User: What is the target?

Model: It is an Enterococcus protein containing a MerR-type helix-turn-helix domain, and the binder is a nanobody. Every structure and outcome here is computed rather than measured, with each replacement judged by how a prediction rates the interface.

User: These are the sequences, numbered sequentially rather than by an antibody scheme.

Target: MVTIKQIAEQFGVTAHTIRFYEKEKLIAIPRNERGIRDFDEQAVNRMKTILHYRNVGMSLEDIRQVLAHSNDHNFSLNVLARTKDELDRKIEELEETRSYLYRKIAIHKELAEKENLEKLDNEEHAPIHKAE

Starting nanobody: QVQLQESGGGLVQPGGSLRLSCAASGSITGVKAVGWYRQAPGKQREPVAISGRGGIIDYAEPVKGRFTISRDNAQNKVYLQMNSLKPEDTAVYYCWLEERRTGESSWGQGTQVTVSS

Modelled complex:
Amino acid sequence: MVTIKQIAEQFGVTAHTIRFYEKEKLIAIPRNERGIRDFDEQAVNRMKTILHYRNVGMSLEDIRQVLAHSNDHNFSLNVLARTKDELDRKIEELEETRSYLYRKIAIHKELAEKENLEKLDNEEHAPIHKAE
Amino acid sequence: QVQLQESGGGLVQPGGSLRLSCAASGSITGVKAVGWYRQAPGKQREPVAISGRGGIIDYAEPVKGRFTISRDNAQNKVYLQMNSLKPEDTAVYYCWLEERRTGESSWGQGTQVTVSS
């Protein structure tokens, strides 16, 4: 038996999120004879697909439509292309942010190295290098 | 064990707005998820908005476009902005979070929202 708690742990989400997707009819999860959710292979794969699409920023409605039109590749490609463009835009913004941060780190690293070398020179060869 | 306290509920006319606030006793930066639930009289507690992994936010269909969840990690607060309120939004609203390290859920005591003319 594969429980909702095990699936939540496996995919790094909460059971609350999984139940939410079931309530929104994105996934049908079998119940055993006691009425407890018991994920079969199909439900596990569906959950994985939903989470991958959510990770790339696809709306729940778009996910529902892609899953409902799984045999219409042109439909899916249209949705995926819009999702790709939006994701690419976000990546560019993050790359710009990262570049700024790396530049700031390099600047402070260089200044700290100068500061440390000045401390060593002052301790060993007192104040010869400061007369420059 | 993060403790949660909701505020901002009250009586409002249809079409009105309320902003719910949830104060957490500890850091919410590293939690697995935060969210809002509601429970109307005689009904089961149901999710309203869940902010989870990677900043992904899921809204229940009846509240999409009207409610907005947000968070202030520096102040350890979670908010629910509720606009265009309807009588069917009448419920006790609960703040919820799940800790990543322990997997424990924490619930607030709830705040009553009543939408009536």

Where does the nanobody sit?

Model: It covers the target's loop at Val13 and Thr14, the following helix with His16, Phe20, Tyr21 and Lys23, and Arg54 on another helix. The nanobody's Lys32, in CDR1, meets the loop, while its Tyr37, Ile50, Trp96 and Trp107 surround the target's His16. Its Asp58, in CDR2, reaches the target's Tyr21 and Arg54.

User: The first trial is Y59F/E98N. What happens?

Model: Computed binding goes down. The nanobody's Tyr59, in CDR2, only grazes the target's Phe20, while Glu98, in CDR3, rests against the target's Thr14. The replacements remove a hydroxyl from the first, and length and charge from the second. The variant cannot be placed reliably, so its contacts are unknown and either replacement could be responsible.

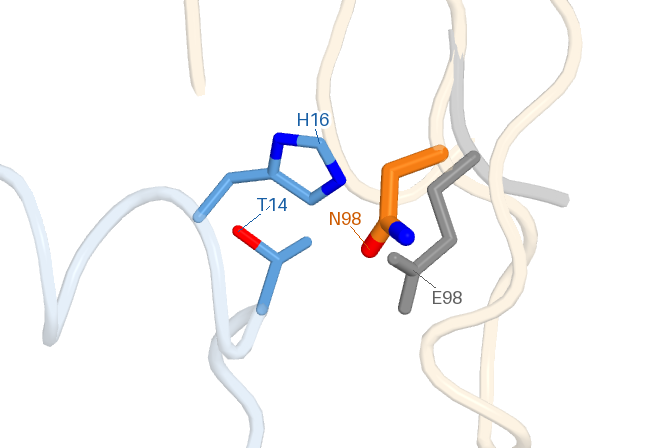
E98N is laid onto the earlier pose near Thr14 and His16, with the old side chain gray, the new one orange and target residues blue. Here and below, any dashes link polar atoms that lie close in one sampled model; the text follows the consensus of the predictions, so the two can differ.

User: What about W96Q, in CDR3?

Model: It lowers computed binding. The nanobody's Trp96 lies against the target's Thr14 and His16 and hydrogen-bonds to the histidine. Glutamine can also form hydrogen bonds but lacks the broad ring. No dependable pose emerges, so the value of that flat surface is an inference.

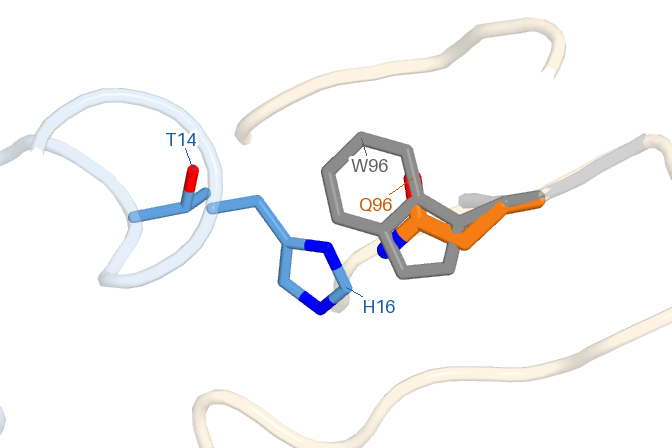
W96Q is overlaid on the earlier pose beside the target's Thr14 and His16.

User: How does K32I/E98Q fare?

Model: Computed binding goes down, and the starting design stays ahead. The nanobody's Lys32 contacts the target's Val13 and Thr14 and hydrogen-bonds to the Val13 backbone, which an isoleucine side chain cannot do. Gln98 keeps the length of the glutamate beside Thr14 but drops its charge. The variant's placement is uncertain, and the two effects cannot be separated.

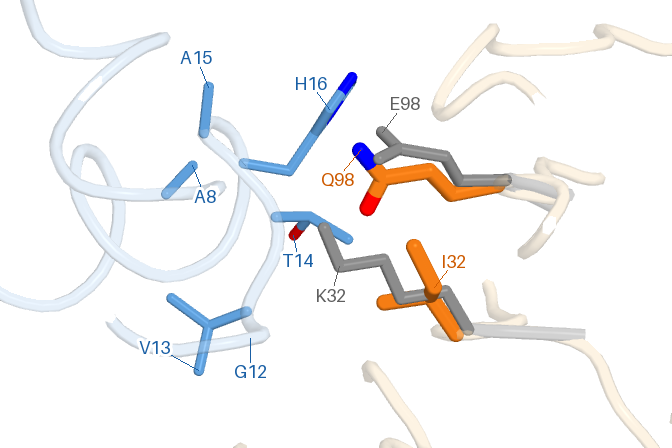
K32I/E98Q is shown on the earlier pose, along the target's Gly12 to His16.

User: And D58W/W96L?

Model: This pair reduces computed binding. The nanobody's Asp58 touches the target's Phe20, Tyr21 and Leu60, with a hydrogen bond to Tyr21 and a salt bridge to Arg54. Tryptophan is much bulkier and cannot form that bridge, while Leu96 gives up the ring next to the target's His16. Either might matter, but there is no trustworthy pose to check.

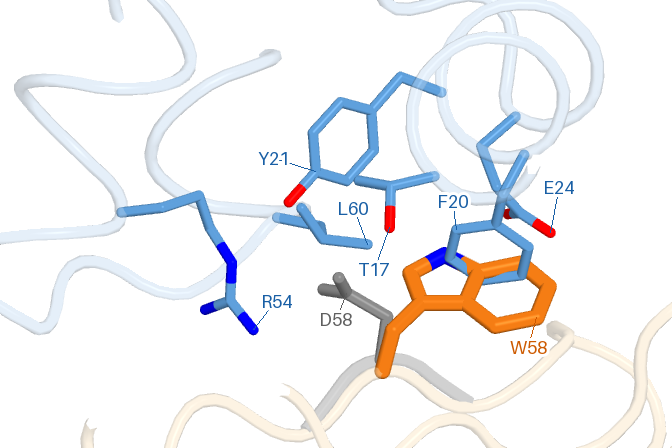
D58W is superimposed on the earlier pose among the target's Phe20, Tyr21, Arg54 and Leu60.

User: What does A33G do in CDR1?

Model: Computed binding goes up sharply, making this the best design so far. The nanobody's residue 33 only brushes the target's Thr14, before and after. Elsewhere, an unfavorable approach between the nanobody's Glu61 and the target's Glu24 disappears, as does the hydrogen bond from Trp96 to the target's His16. Removing the methyl group may let the nanobody settle differently, though the local contacts do not explain so large a gain.

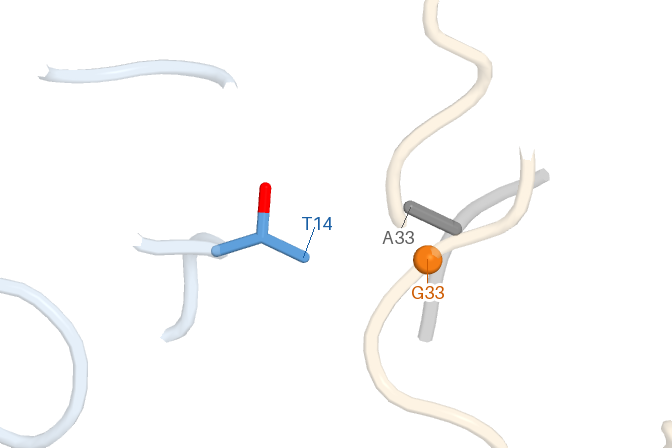
A33G is shown next to the target's Thr14.

User: With Gly33 carried forward, what comes of I56V/S105R?

Model: There is a large drop in computed binding. In the best design so far, Ile56 of CDR2 leans on the target's Arg54 and Asn55, and Ser105 of CDR3 hydrogen-bonds to its His16. Valine shortens the first side chain, and arginine puts a long, charged one beside the already surrounded histidine. Crowding is plausible, but the pose is unresolved and neither replacement is tested alone.

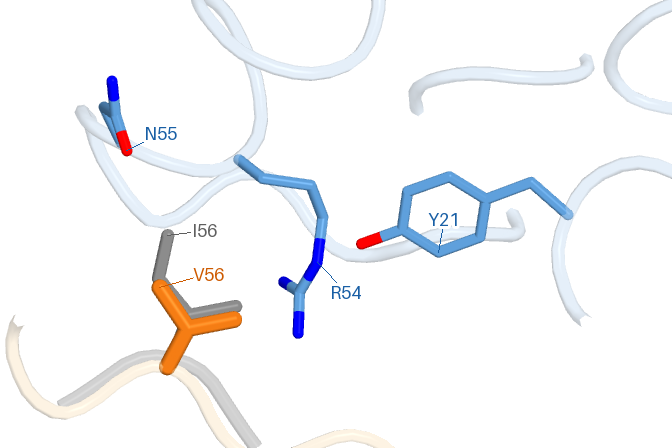
I56V is laid onto the earlier pose near the target's Tyr21, Arg54 and Asn55.

User: Next is G54L, in CDR2. What is the result?

Model: Computed binding goes down. The nanobody's Gly54 has no consistent contact with the target, and leucine only skims the target's Asn55. With the nanobody's Arg53 beside it, the leucine seems to find too little surface to offset the loss of glycine's backbone freedom.

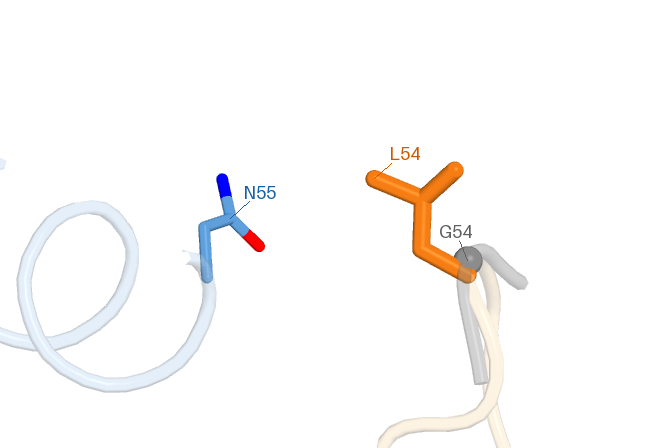
G54L is shown near the target's Asn55.

User: How about T102S, in CDR3?

Model: Computed binding goes up, and Ser102 joins Gly33 in the best design so far. The nanobody's Thr102 lightly touches the target's Lys5, whereas serine, a methyl group smaller, makes no lasting contact in this model. The contacts offer no clear reason for the improvement.

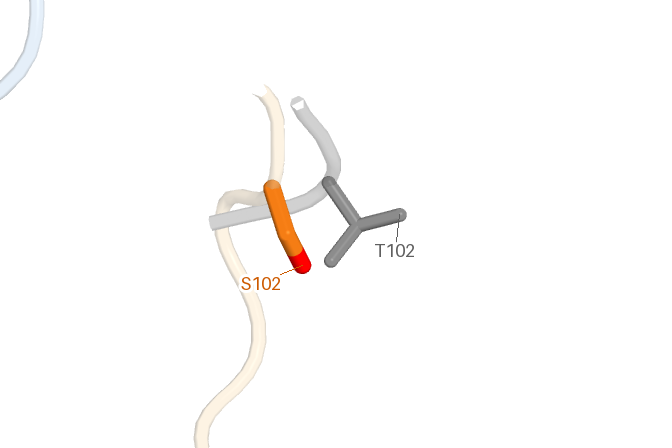
T102S is shown with no target residue close enough to draw.

User: What happens with R53G/G54L?

Model: The pair raises computed binding and is carried forward. Neither original residue holds a stable contact, but now the nanobody's Gly53 brushes the target's Gly12 and Val13, and Leu54 nestles against Val13. The nanobody also gains a backbone-to-backbone hydrogen bond from Gly52 to Thr14, a contact from Ile50 to Thr17, and a hydrogen bond from Glu98 to the Ala15 backbone. Its Ile56 leaves the target's Asn55, and its Lys32 loses a salt bridge that had formed with the target's Glu9.

Since G54L alone is unfavorable, Gly53 probably lets CDR2 bend so that the leucine reaches a hydrophobic partner. R53G is not tried alone, so the leucine's share of the gain is unknown.

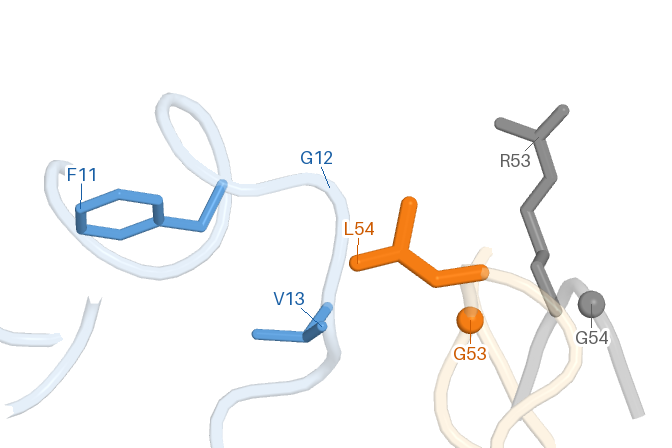
R53G/G54L is shown beside the target's Phe11, Gly12 and Val13.

User: And G53V/L54V at those same positions?

Model: Computed binding goes down steeply. Neither valine keeps a regular contact with the target's Gly12 or Val13. The nanobody's Ile50 also loses the target's Thr17, and Glu98 loses its bond to the Ala15 backbone. Valine branches close to the main chain, so it may restrict the bend at 53, fall short at 54, or both.

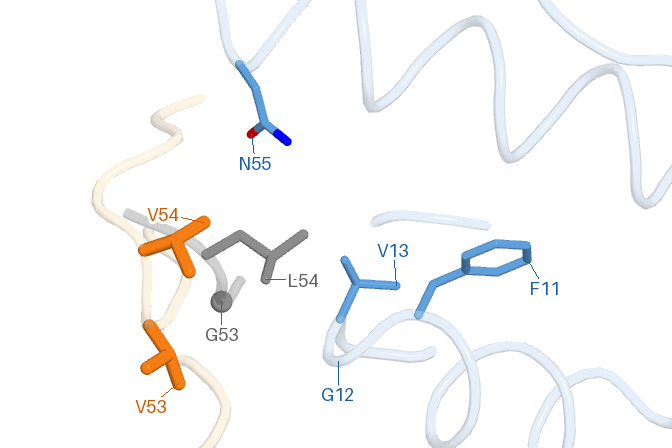
G53V/L54V is shown with the target's Phe11, Gly12, Val13 and Asn55.

User: What does L54F/S102T give?

Model: It gives lower computed binding. The nanobody's Phe54 lies against the target's Gly12 instead of Val13. Residue 102 just reaches the target's Lys5 as either serine or threonine in these models. The shifted contact may hurt, but the pair also undoes the favorable T102S, so the cause is ambiguous.

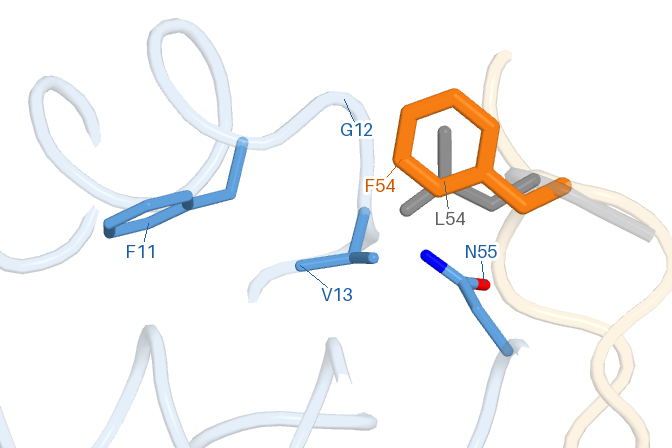
L54F is shown near the target's Phe11, Gly12, Val13 and Asn55.

User: What about S102D?

Model: Computed binding is essentially unchanged, and Ser102 stays. The nanobody's Asp102 turns a faint contact with the target's Lys5 into a hydrogen bond involving backbone, though no salt bridge appears. Meanwhile, its Glu98 loses the bond to the target's Ala15. These changes may cancel, or both may count for little.

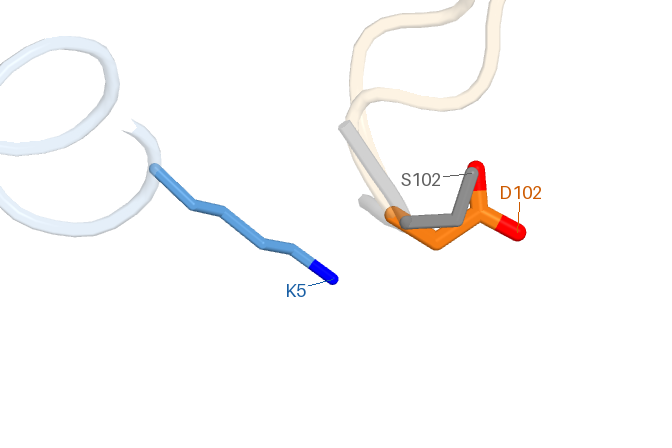
S102D is shown beside the target's Lys5.

User: How does L54F do alone?

Model: Computed binding goes down. The nanobody's new ring contacts the target's Phe11 and Gly12, giving up leucine's hold on Val13. With Ser102 unchanged, this isolates the cost of phenylalanine. Leucine's shape appears to suit this spot better than a larger, flat side chain.

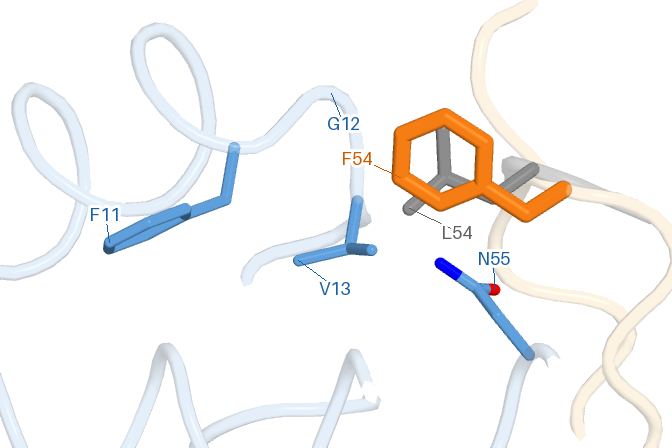
The single replacement L54F is shown with the target's Phe11, Gly12, Val13 and Asn55.

User: What is the outcome of D58Y/S105G?

Model: Computed binding falls a long way. The nanobody's Asp58 sits against the target's Phe20 and Tyr21, hydrogen-bonding to Tyr21 and pairing with Arg54. Tyrosine is larger and uncharged, and Gly105 lacks the hydroxyl that serine can offer the target's His16. Both polar attachments may suffer, although no reliable pose shows which matters more.

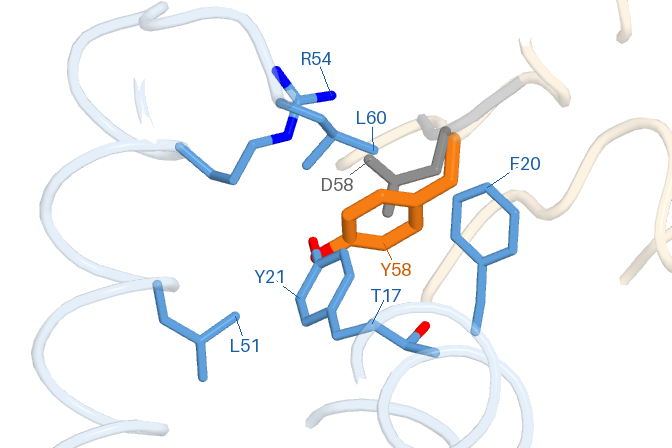
D58Y is overlaid on the earlier pose near the target's Phe20, Tyr21 and Arg54.

User: And I50F/Y59H, both in CDR2?

Model: Together they bring computed binding down sharply. The nanobody's Phe50 touches the target's His16, Thr17 and Phe20 just as isoleucine does, and His59 grazes Phe20 as tyrosine does. Its Glu98 loses the bond to the target's Ala15, but that also happens harmlessly with S102D. The contacts therefore leave the drop unexplained, though a ring at 50 may fit less well against the helix.

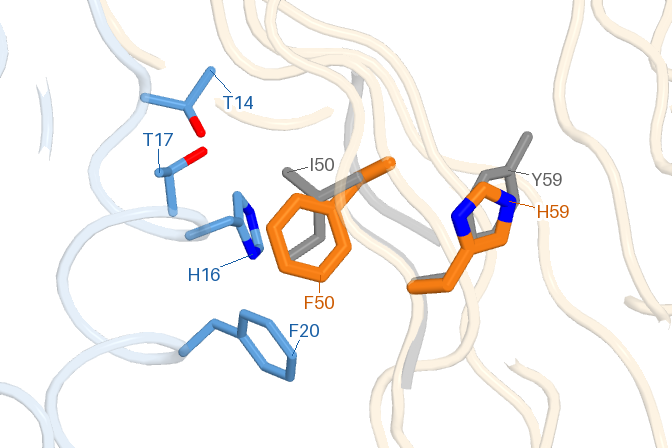
I50F/Y59H is shown with the target's Thr14, His16, Thr17 and Phe20.

User: What follows from D58Y/E98P?

Model: Computed binding goes down heavily. Tyr58 removes the nanobody's charged partner for the target's Arg54. Pro98 constrains the CDR3 backbone and replaces the glutamate that touches the target's Thr14 and bonds to Ala15. The model finds no convincing placement. Every variant lacking Asp58 fares worse, which suggests that it matters, but each carries another replacement too.

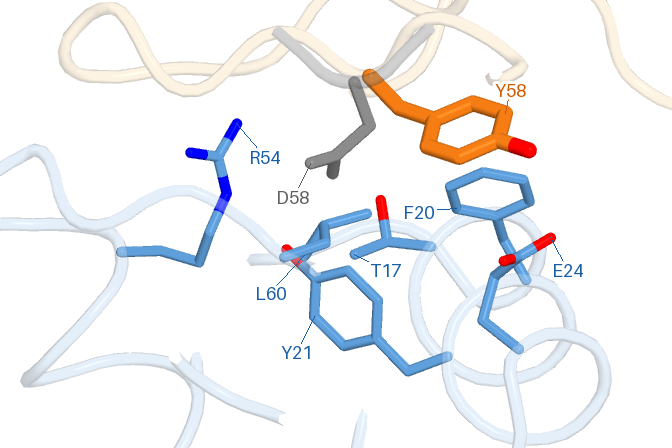
D58Y is laid onto the earlier pose among the target's Phe20, Tyr21, Glu24 and Arg54.

User: How does Y59T/E98D compare?

Model: Computed binding stays about level, so the best design so far is retained. The nanobody's Thr59 brushes the target's Phe20 much as tyrosine does. The shorter Asp98 keeps the negative charge and hydrogen-bonds to the target's Thr14 instead of the Ala15 backbone. The nanobody's Lys32 loses contact with Thr14, and Ile50 with Thr17. The new bond may offset these losses.

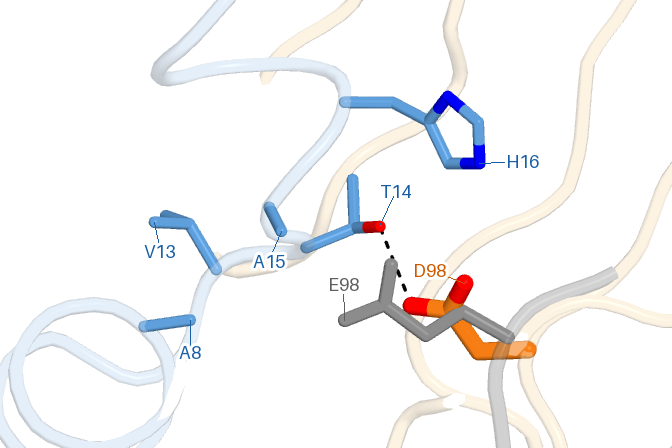
E98D is shown near the target's Val13, Thr14, Ala15 and His16.

User: Which design is best overall?

Model: It is the one carrying A33G/R53G/G54L/T102S. Its computed binding is far above that of the start, although its predicted interface is only moderately confident.

Final nanobody: QVQLQESGGGLVQPGGSLRLSCAASGSITGVKGVGWYRQAPGKQREPVAISGGLGIIDYAEPVKGRFTISRDNAQNKVYLQMNSLKPEDTAVYYCWLEERRSGESSWGQGTQVTVSS

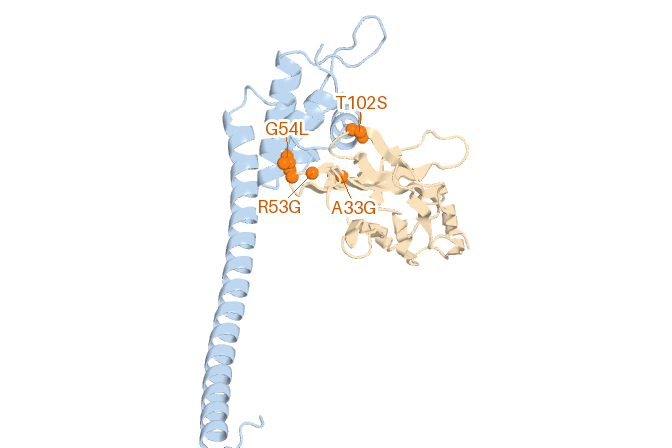
The whole final complex shows the target in pale blue and the nanobody in pale orange, with side chains that differ from the start as orange spheres.

User: So what does this target want from a binder?

Model: The predictions favor a close fit around the target's His16, supplied by the nanobody's aromatic Tyr37, Trp96 and Trp107, aliphatic Ile50 and small, polar Ser105. Of these, only Trp96 is tested alone. The nanobody's Pro47 covers the target's Phe20 and Lys23. At the target's Arg54, the models pair Ile56 and the Ile57 backbone with a short, acidic Asp58, which also bonds to the target's Tyr21.

Along the target's Val13 to Ala15, the predictions favor glycine at nanobody position 33 and the combination of Gly53 and Leu54, with the Gly52 backbone bonding to Thr14. Lys32 and an acid at 98 complete that patch, while serine or aspartate does better than threonine at 102.

They disfavor glutamine at 96, phenylalanine at 54, leucine at 54 beside Arg53, and valines at both 53 and 54. On the weaker evidence of paired replacements, they also argue against rings at 50 or 58, removing the charge at 32 or 98, and replacing Ser105 with arginine or glycine.